Designing a minibinder against a staphylococcal SurA-like domain

The target was a SurA N-terminal domain-containing protein from Staphylococcus aureus, represented here by what may be a single domain. Its binding site was mostly helical, with hydrophobic patches bordered by charged side chains.

Target sequence: GAQGSRLPSPDELRRQVLDALIDEKVQLSYARNMGMNVGDAELDSAIENIAAQNQLSLAELRQRMAVDGLDYDRYRTSLREQILVQRLRE

The starting design was a helical minibinder of 90 residues: SRRERRKRKLRELAREARESAERYLEETGDERGARTVKKAAQIAQNAVDLDEDDEDLLKAVFGYLLKQTAKILGFRLWRKYKRMFDEAMA

Predicted structure:
């Protein structure tokens, strides 16, 4: 609302996040219904390129994530979803 | 206090994410991607500004912001913001 509007409630903020996540799932479902897919080999290559952009091998990227307590599989899933949505838009 | 330190750190995270989205827009021209990160950052900022120290809400809104950072801004910024968030919540 206007500059003087009250802050959204906790429930409204949770709803905003939920709505955004639902929109992402709709886009992913549409991409998959169109026959789009990202295979494991292609995803591995994309992650290797990201690692190289950060001056790391894939093994070093995974090791650094493990040291930092970051979940590699969660990152991998997010990247797969990004690639699918990007292809839908192309 | 611990509560005030957390709030300060989380505001900084949300601010930095918004600024990174603006630089991303300037560098790439990706208006949709930038808008997505900015919206996630605003939702997270609003959750901090409610000042209810609601850990579940903070995890939800910043979890979403981190997801969009990984997808749109890249691995380096995602790693940075994940560490900032974990430190703030410790």
């Amino acid at each position: 609302g206007a500059q003087g509007s009250r802050l959204p409630s906790p429930d409204e903020l949770r709803r905003q996040v939920l709505d955004a996540l639902i929109d992402e799932k709709v886009q992913l479902s549409y991409a998959r219904n169109m026959g789009m897919n990202v295979g494991d080999a292609e995803l591995d290559s994309a992650i290797e390129n990201i690692a190289a952009q950060n001056q790391l091998s894939l093994a070093e990227l995974r090791q650094r994530m493990a040291v930092d307590g970051l979940d590699y599989d969660r990152y991998r899933t997010s990247l797969r979803e990004q690639i699918l949505v990007q292809r839908l838009r192309e | 206090s611990r509560r005030e330190r957390r709030k300060r750190k989380l505001r900084e995270l949300a601010r930095e994410a918004r600024e990174s989205a603006e630089r991303y827009l300037e560098e790439t021209g990706d208006e949709r991607g930038a808008r997505t990160v900015k919206k996630a950052a605003q939702i997270a900022q609003n959750a901090v500004d409610l000042d209810e120290d609601d850990e579940d809400l903070l995890k939800a809104v910043f979890g979403y912001l981190l997801k969009q950072t990984a997808k749109i801004l890249g691995f380096r910024l995602w790693r940075k913001y994940k560490r900032m968030f974990d430190e703030a919540m410790a």

All structures and binding effects were computed rather than measured. Each mutant was built on the baseline, the best design up to that point, and compared with it. Mutations always refer to the binder.

The predicted outcome of F to W at position 75, in the binder's fourth helix, was an essentially unchanged complex. The phenylalanine had rested against target L61, M65 and Y75. The larger indole kept L61 and M65 but exchanged Y75 for N54 and L56, apparently an even trade. The baseline stayed.

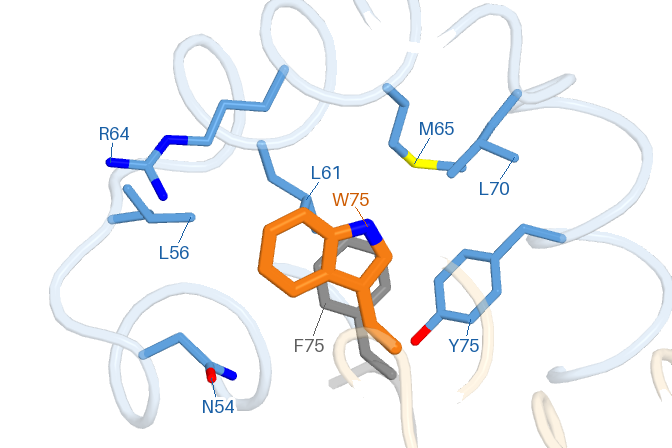
F to W at position 75 near target N54, L56, L61, M65 and Y75, with the old side chain gray, the new one orange and target residues blue. The close-ups each come from a single predicted structure, whose polar contacts are dashed; only those that persist from model to model count as bonds in the text.

Consider D to Y at position 54, A to P at 60 and R to K at 76, which together worsened predicted binding. In a binder loop, D54 had formed a salt bridge with target R14, whereas tyrosine lay against target P10. Positions 60 and 76 still only grazed the target. Losing the charge pair or placing proline in a helix could each have hurt, and the mutant was dropped.

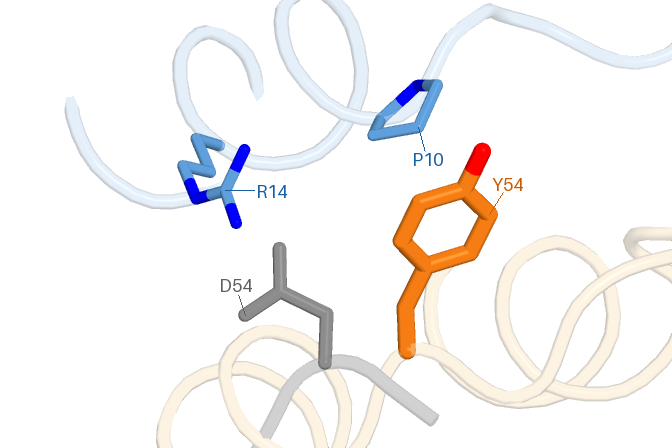
D to Y at position 54, with target P10 and R14.

Note that S to D at position 20 weakened predicted affinity. Neither residue, in the binder's first helix, made steady contact with the target, so the contacts did not explain the loss. Serine was retained.

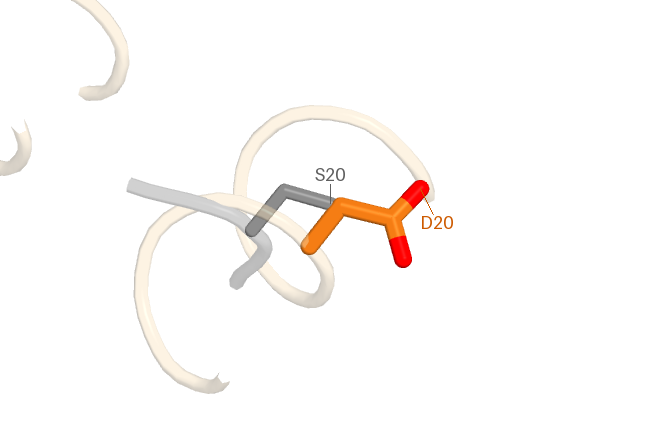
S to D at position 20, with no target residue close enough to draw.

Predicted affinity after L to I at position 57 was greatly reduced. The leucine, in the third helix, had nestled against target P10, L13 and R14, but the mutant could not be placed reliably on the target. Isoleucine is equally greasy but branches nearer the backbone, which suggested that shape mattered here. Leucine stayed.

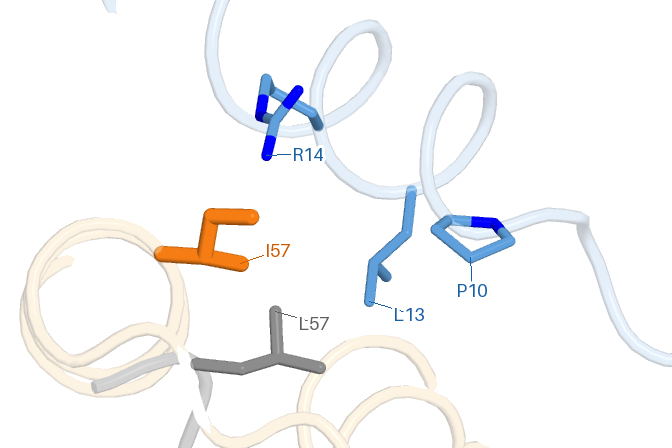
L to I at position 57, with target P10, L13 and R14.

For E to L at position 52, L to M at 57 and K to L at 71 together, the prediction was that binding went sharply down. No dependable complex emerged. Binder E52 had only brushed target P10, but the other mutations replaced the well-seated leucine and removed a salt bridge to target E24. Their effects could not be separated, and none was kept.

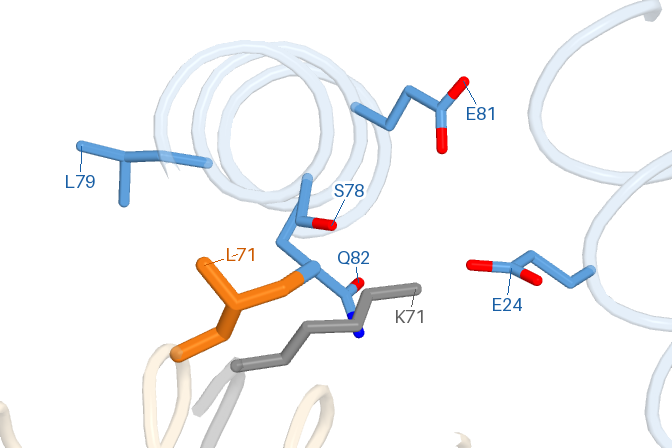
K to L at position 71, with target E24, S78, E81 and Q82.

The mutant with E to K at position 52, L to I at 57 and R to V at 76 was expected to bind far more weakly than the baseline. Its placement was also uncertain. Binder E52 and R76 had been peripheral, and isoleucine at 57 had produced a large loss by itself, so it probably sufficed here too. The baseline stood.

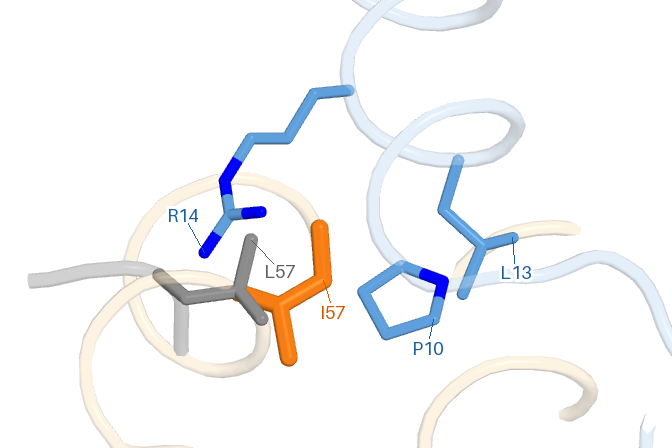
L to I at position 57, with target P10, L13 and R14.

The modelled outcome of V to I at position 61, in the third helix, was a greatly destabilized complex with no trustworthy arrangement. Valine had scarcely reached target V17, so its contacts offered little explanation. Perhaps the added carbon crowded a tight space. Valine was kept.

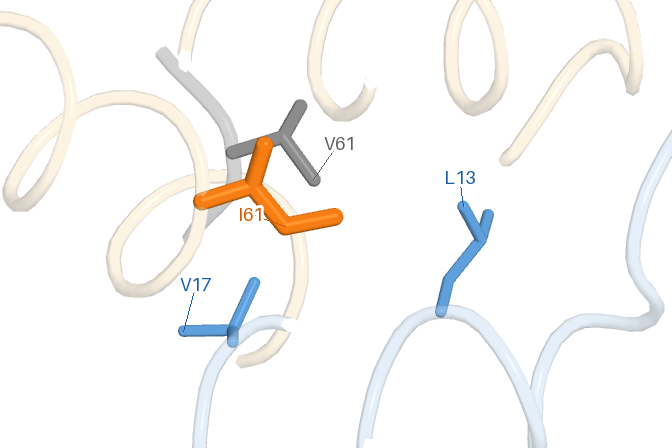
V to I at position 61, with target L13 and V17.

Consider L to F at position 57, which made predicted binding much worse and left the binder's placement unresolved. The space by target P10, L13 and R14 had now accepted neither an isomer of leucine nor an aromatic ring, pointing to a close steric fit. The mutation was discarded.

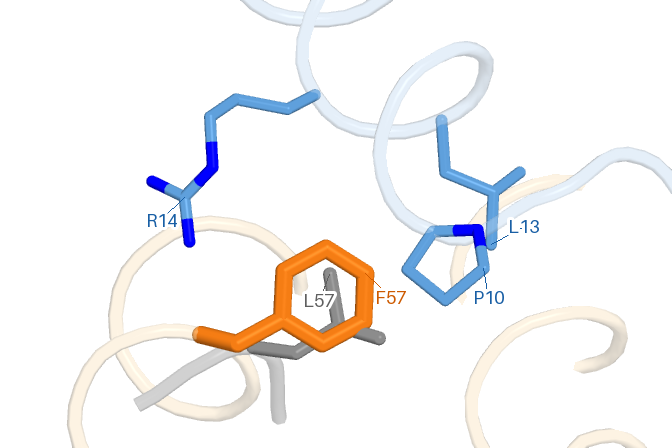
L to F at position 57, with target P10, L13 and R14.

Note that R to H at position 79, in the fourth helix, weakened computed affinity. Arginine had formed a salt bridge with target D68 while lying close to the like charge of target R64. Histidine avoided R64, still touched target L70 and hydrogen-bonded to D68, and binder V61 moved against target V17. In this setting those contacts apparently did not make up for the salt bridge, and arginine stayed.

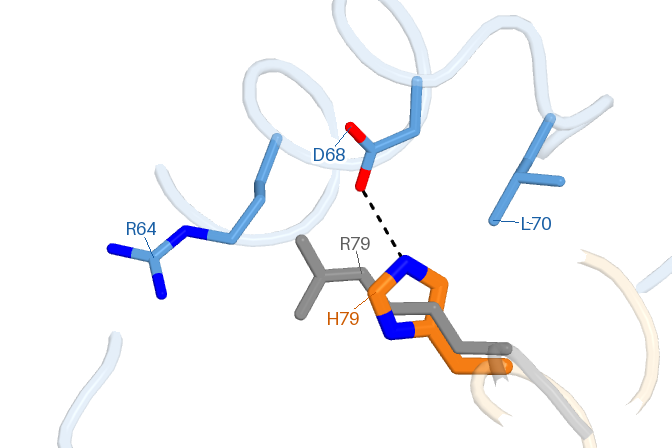
R to H at position 79, with target R64, D68 and L70.

Predicted affinity after Q to E at position 68 was about the same. Glutamine, in the third helix, had hydrogen-bonded to target E24, while glutamate made no lasting contact, as might be expected between two acids. That hydrogen bond therefore seemed to contribute little. The baseline did not change.

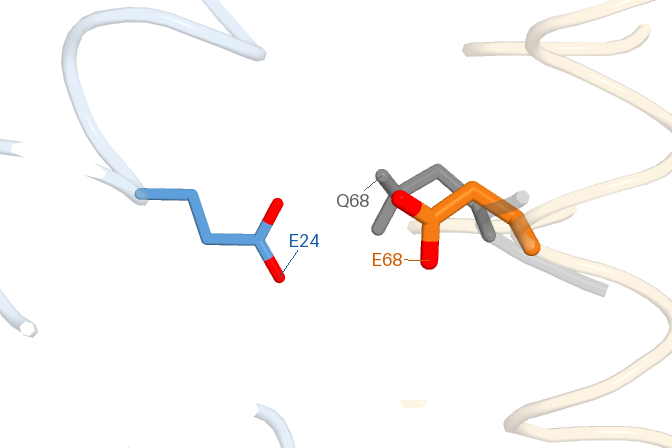
Q to E at position 68, with target E24.

For A to F at position 60, the prediction was that binding went up. Alanine had only skimmed target V17 from the third helix. The ring reached across target R14, V17 and L18, and binder I43 also gained contact with V17. Covering this largely nonpolar surface was the likely benefit. This mutant became the baseline.

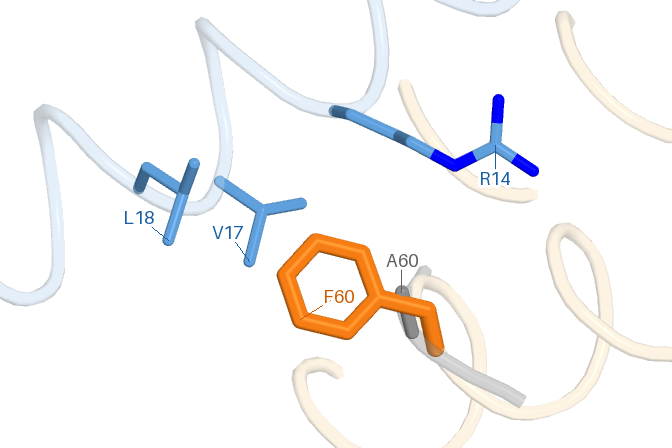
A to F at position 60, with target R14, V17 and L18.

The mutant with K to F at position 71, R to H at 79 and R to F at 83 was expected to bind more weakly than the baseline. Binder F71 still touched target Q82 but could not pair with E24. Positions 79 and 83 both lost their salt bridges to target D68, and binder W78 left target M65. Removing so much charge pairing plausibly cost affinity, though no single mutation could be blamed. All were discarded.

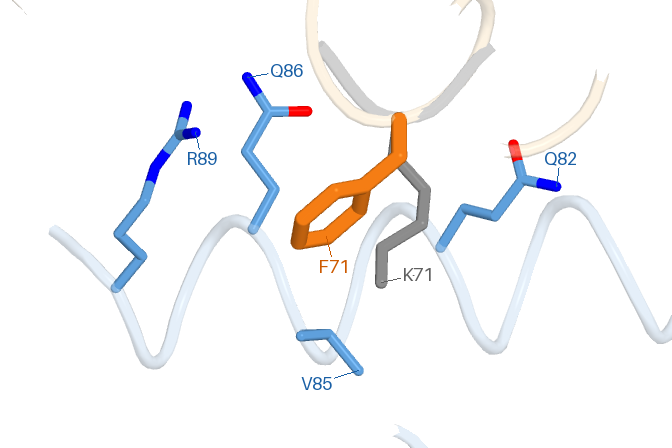
K to F at position 71, with the old binder laid onto the new pose and target Q82, V85, Q86 and R89 shown.

The computed outcome of V to A at position 61 was a much less stable complex. Alanine grazed target V17 just as valine had, and binder I43 lost contact with target L13. With both a larger and a smaller residue faring badly, valine may have been setting the packing of the binder's own helices. It was retained.

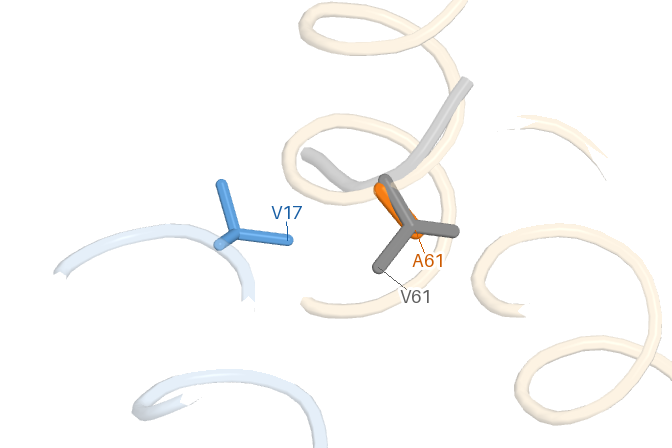
V to A at position 61, with target V17.

Consider Y to I at position 64, which severely worsened predicted binding. Tyrosine had spread from the third helix over target V17, A20 and L21, while the mutant yielded no credible complex. A short branched side chain probably could not cover the same patch as a broad ring. Tyrosine stayed.

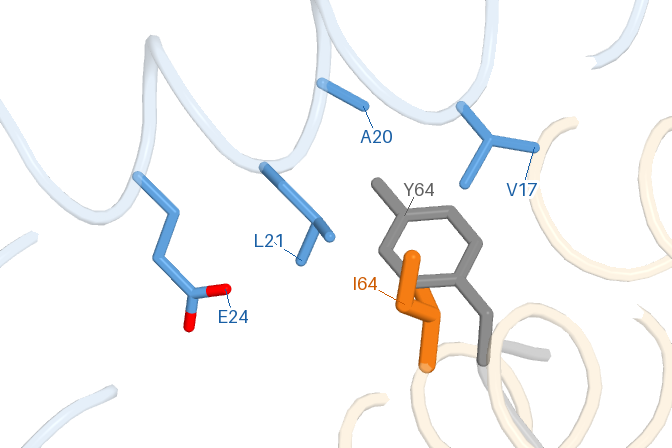
Y to I at position 64, with target V17, A20, L21 and E24.

Note that W to S at position 78, in the fourth helix, weakened modelled affinity. Tryptophan had covered target M65, L70 and Y75, and serine held none of them. The binder shifted, bringing its Y24 onto target L70 and Y75 and its E27 near the like-charged target D68, while its K67 lost the salt bridge to target E24. The indole had presumably steadied this end of the interface, and it was kept.

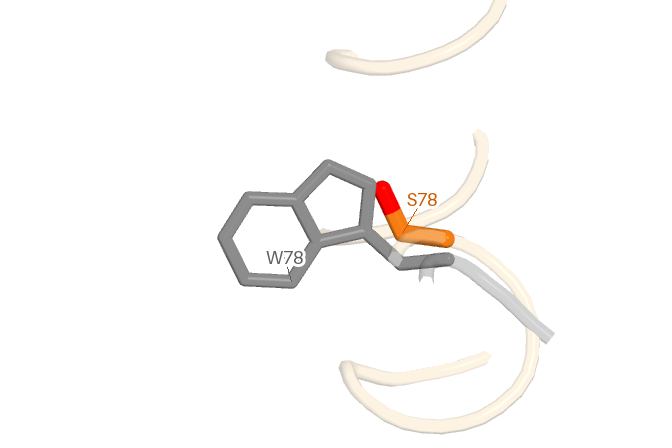
W to S at position 78, with the old binder laid onto the new pose and no target residue close enough to draw.

Predicted affinity after A to L at position 70 was improved. Alanine, in the third helix, had touched target Y75, and leucine reached target L70 as well. Nearby, binder F75 gained target R64 and L70, binder W78 exchanged target M65 and Y75 for D68, and binder K71 left target S78. The longer side chain seemed to fill out this hydrophobic patch, and the mutant became the baseline.

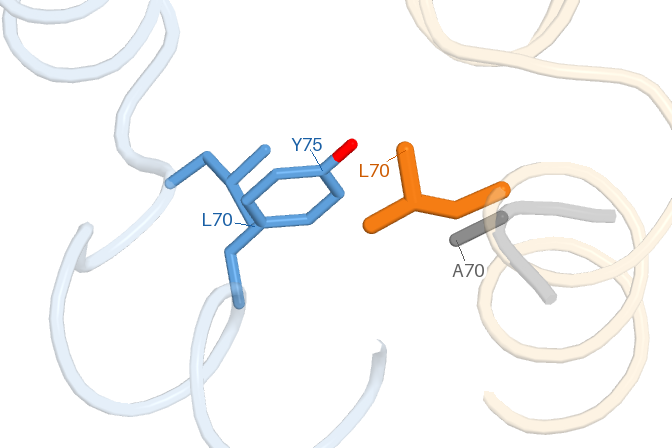
A to L at position 70, with target L70 and Y75.

For V to Q at position 61, Y to H at 64 and F to I at 75 together, predicted binding was far down, with no reliable fit to the target. The mutant put a polar residue at the sensitive position 61 and shrank the rings lying on target V17, A20 and L21 and on target L61, R64, M65 and L70. Any of these could have contributed, and the baseline stood.

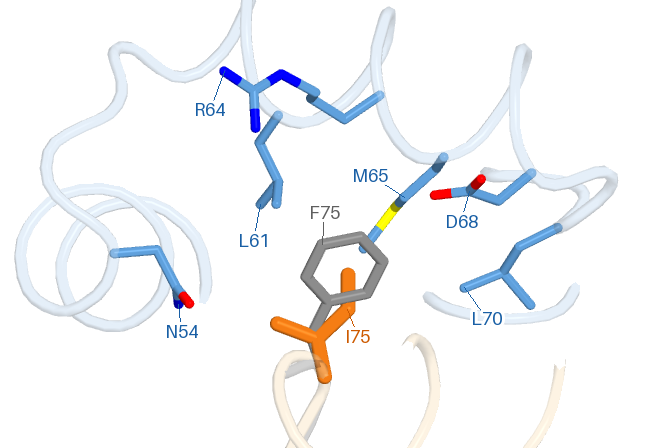
F to I at position 75, with the mutant laid onto the earlier design's pose and target L61, R64, M65 and L70 shown.

The mutant with R to D at position 32, F to W at 75 and R to A at 79 was expected to bind more strongly than the baseline. In the second helix, D32 still lay against target R89, now without a like charge. Binder W75 covered target L61, R64 and M65. Binder A79 touched target D68 and removed a positive charge beside target R64, although binder R76 moved near R64 instead. The salt bridges to D68 disappeared, while binder L70 gained target S78 and binder W78 gained target G69. Reduced repulsion may have helped, especially as W75 alone had been neutral in an earlier baseline, but credit could not be assigned. All three mutations were carried forward.

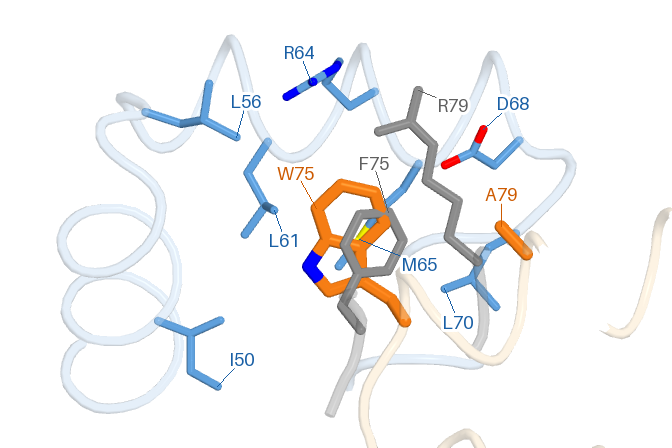
F to W at position 75 and R to A at 79, with target L61, R64, M65, D68 and L70.

The predicted outcome of E to S at position 52 was a complex of similar stability. The loop glutamate had barely reached target P10, and serine had no steady partner, though binder L50 picked up target S9. The position appeared to matter little, and the baseline remained.

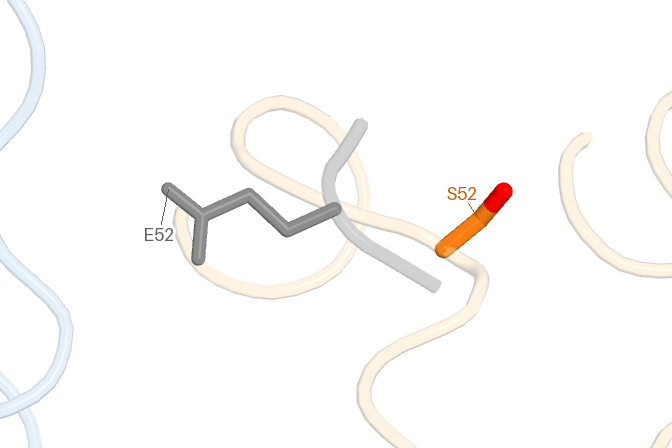
E to S at position 52, with the old binder laid onto the new pose and no target residue close enough to draw.

The best design thus carried D32, F60, L70, W75 and A79. It had a confidently modelled interface and was predicted to bind far better than the start.

Final sequence: SRRERRKRKLRELAREARESAERYLEETGDEDGARTVKKAAQIAQNAVDLDEDDEDLLKFVFGYLLKQTLKILGWRLWAKYKRMFDEAMA

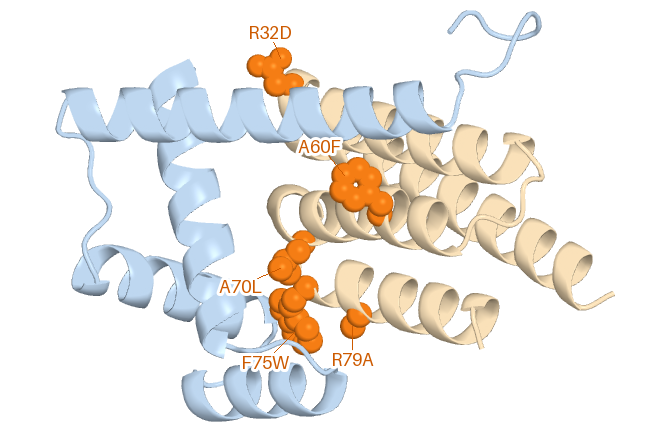
The final complex, with the target pale blue, the binder pale orange and side chains differing from the start as orange spheres.

The predictions favored close hydrophobic coverage of two target surfaces. Along the stretch from target P10 to L21, they favored leucine at binder position 57 and aromatic rings at 60 and 64, backed by valine at 61. Around target L61, M65, L70 and Y75, they favored leucine at binder position 70, either phenylalanine or tryptophan at 75, and tryptophan at 78.

The preferred design also paired binder D54 with target R14 and binder K67 and K71 with target E24, and had no arginine beside target R89, though these features were never tested singly. Salt bridges to target D68 were dispensable in the final combination. The predictions argued against even conservative swaps at binder positions 57 and 61, against giving up the rings at 64 and 78, and against assuming that a position with little target contact is free to change.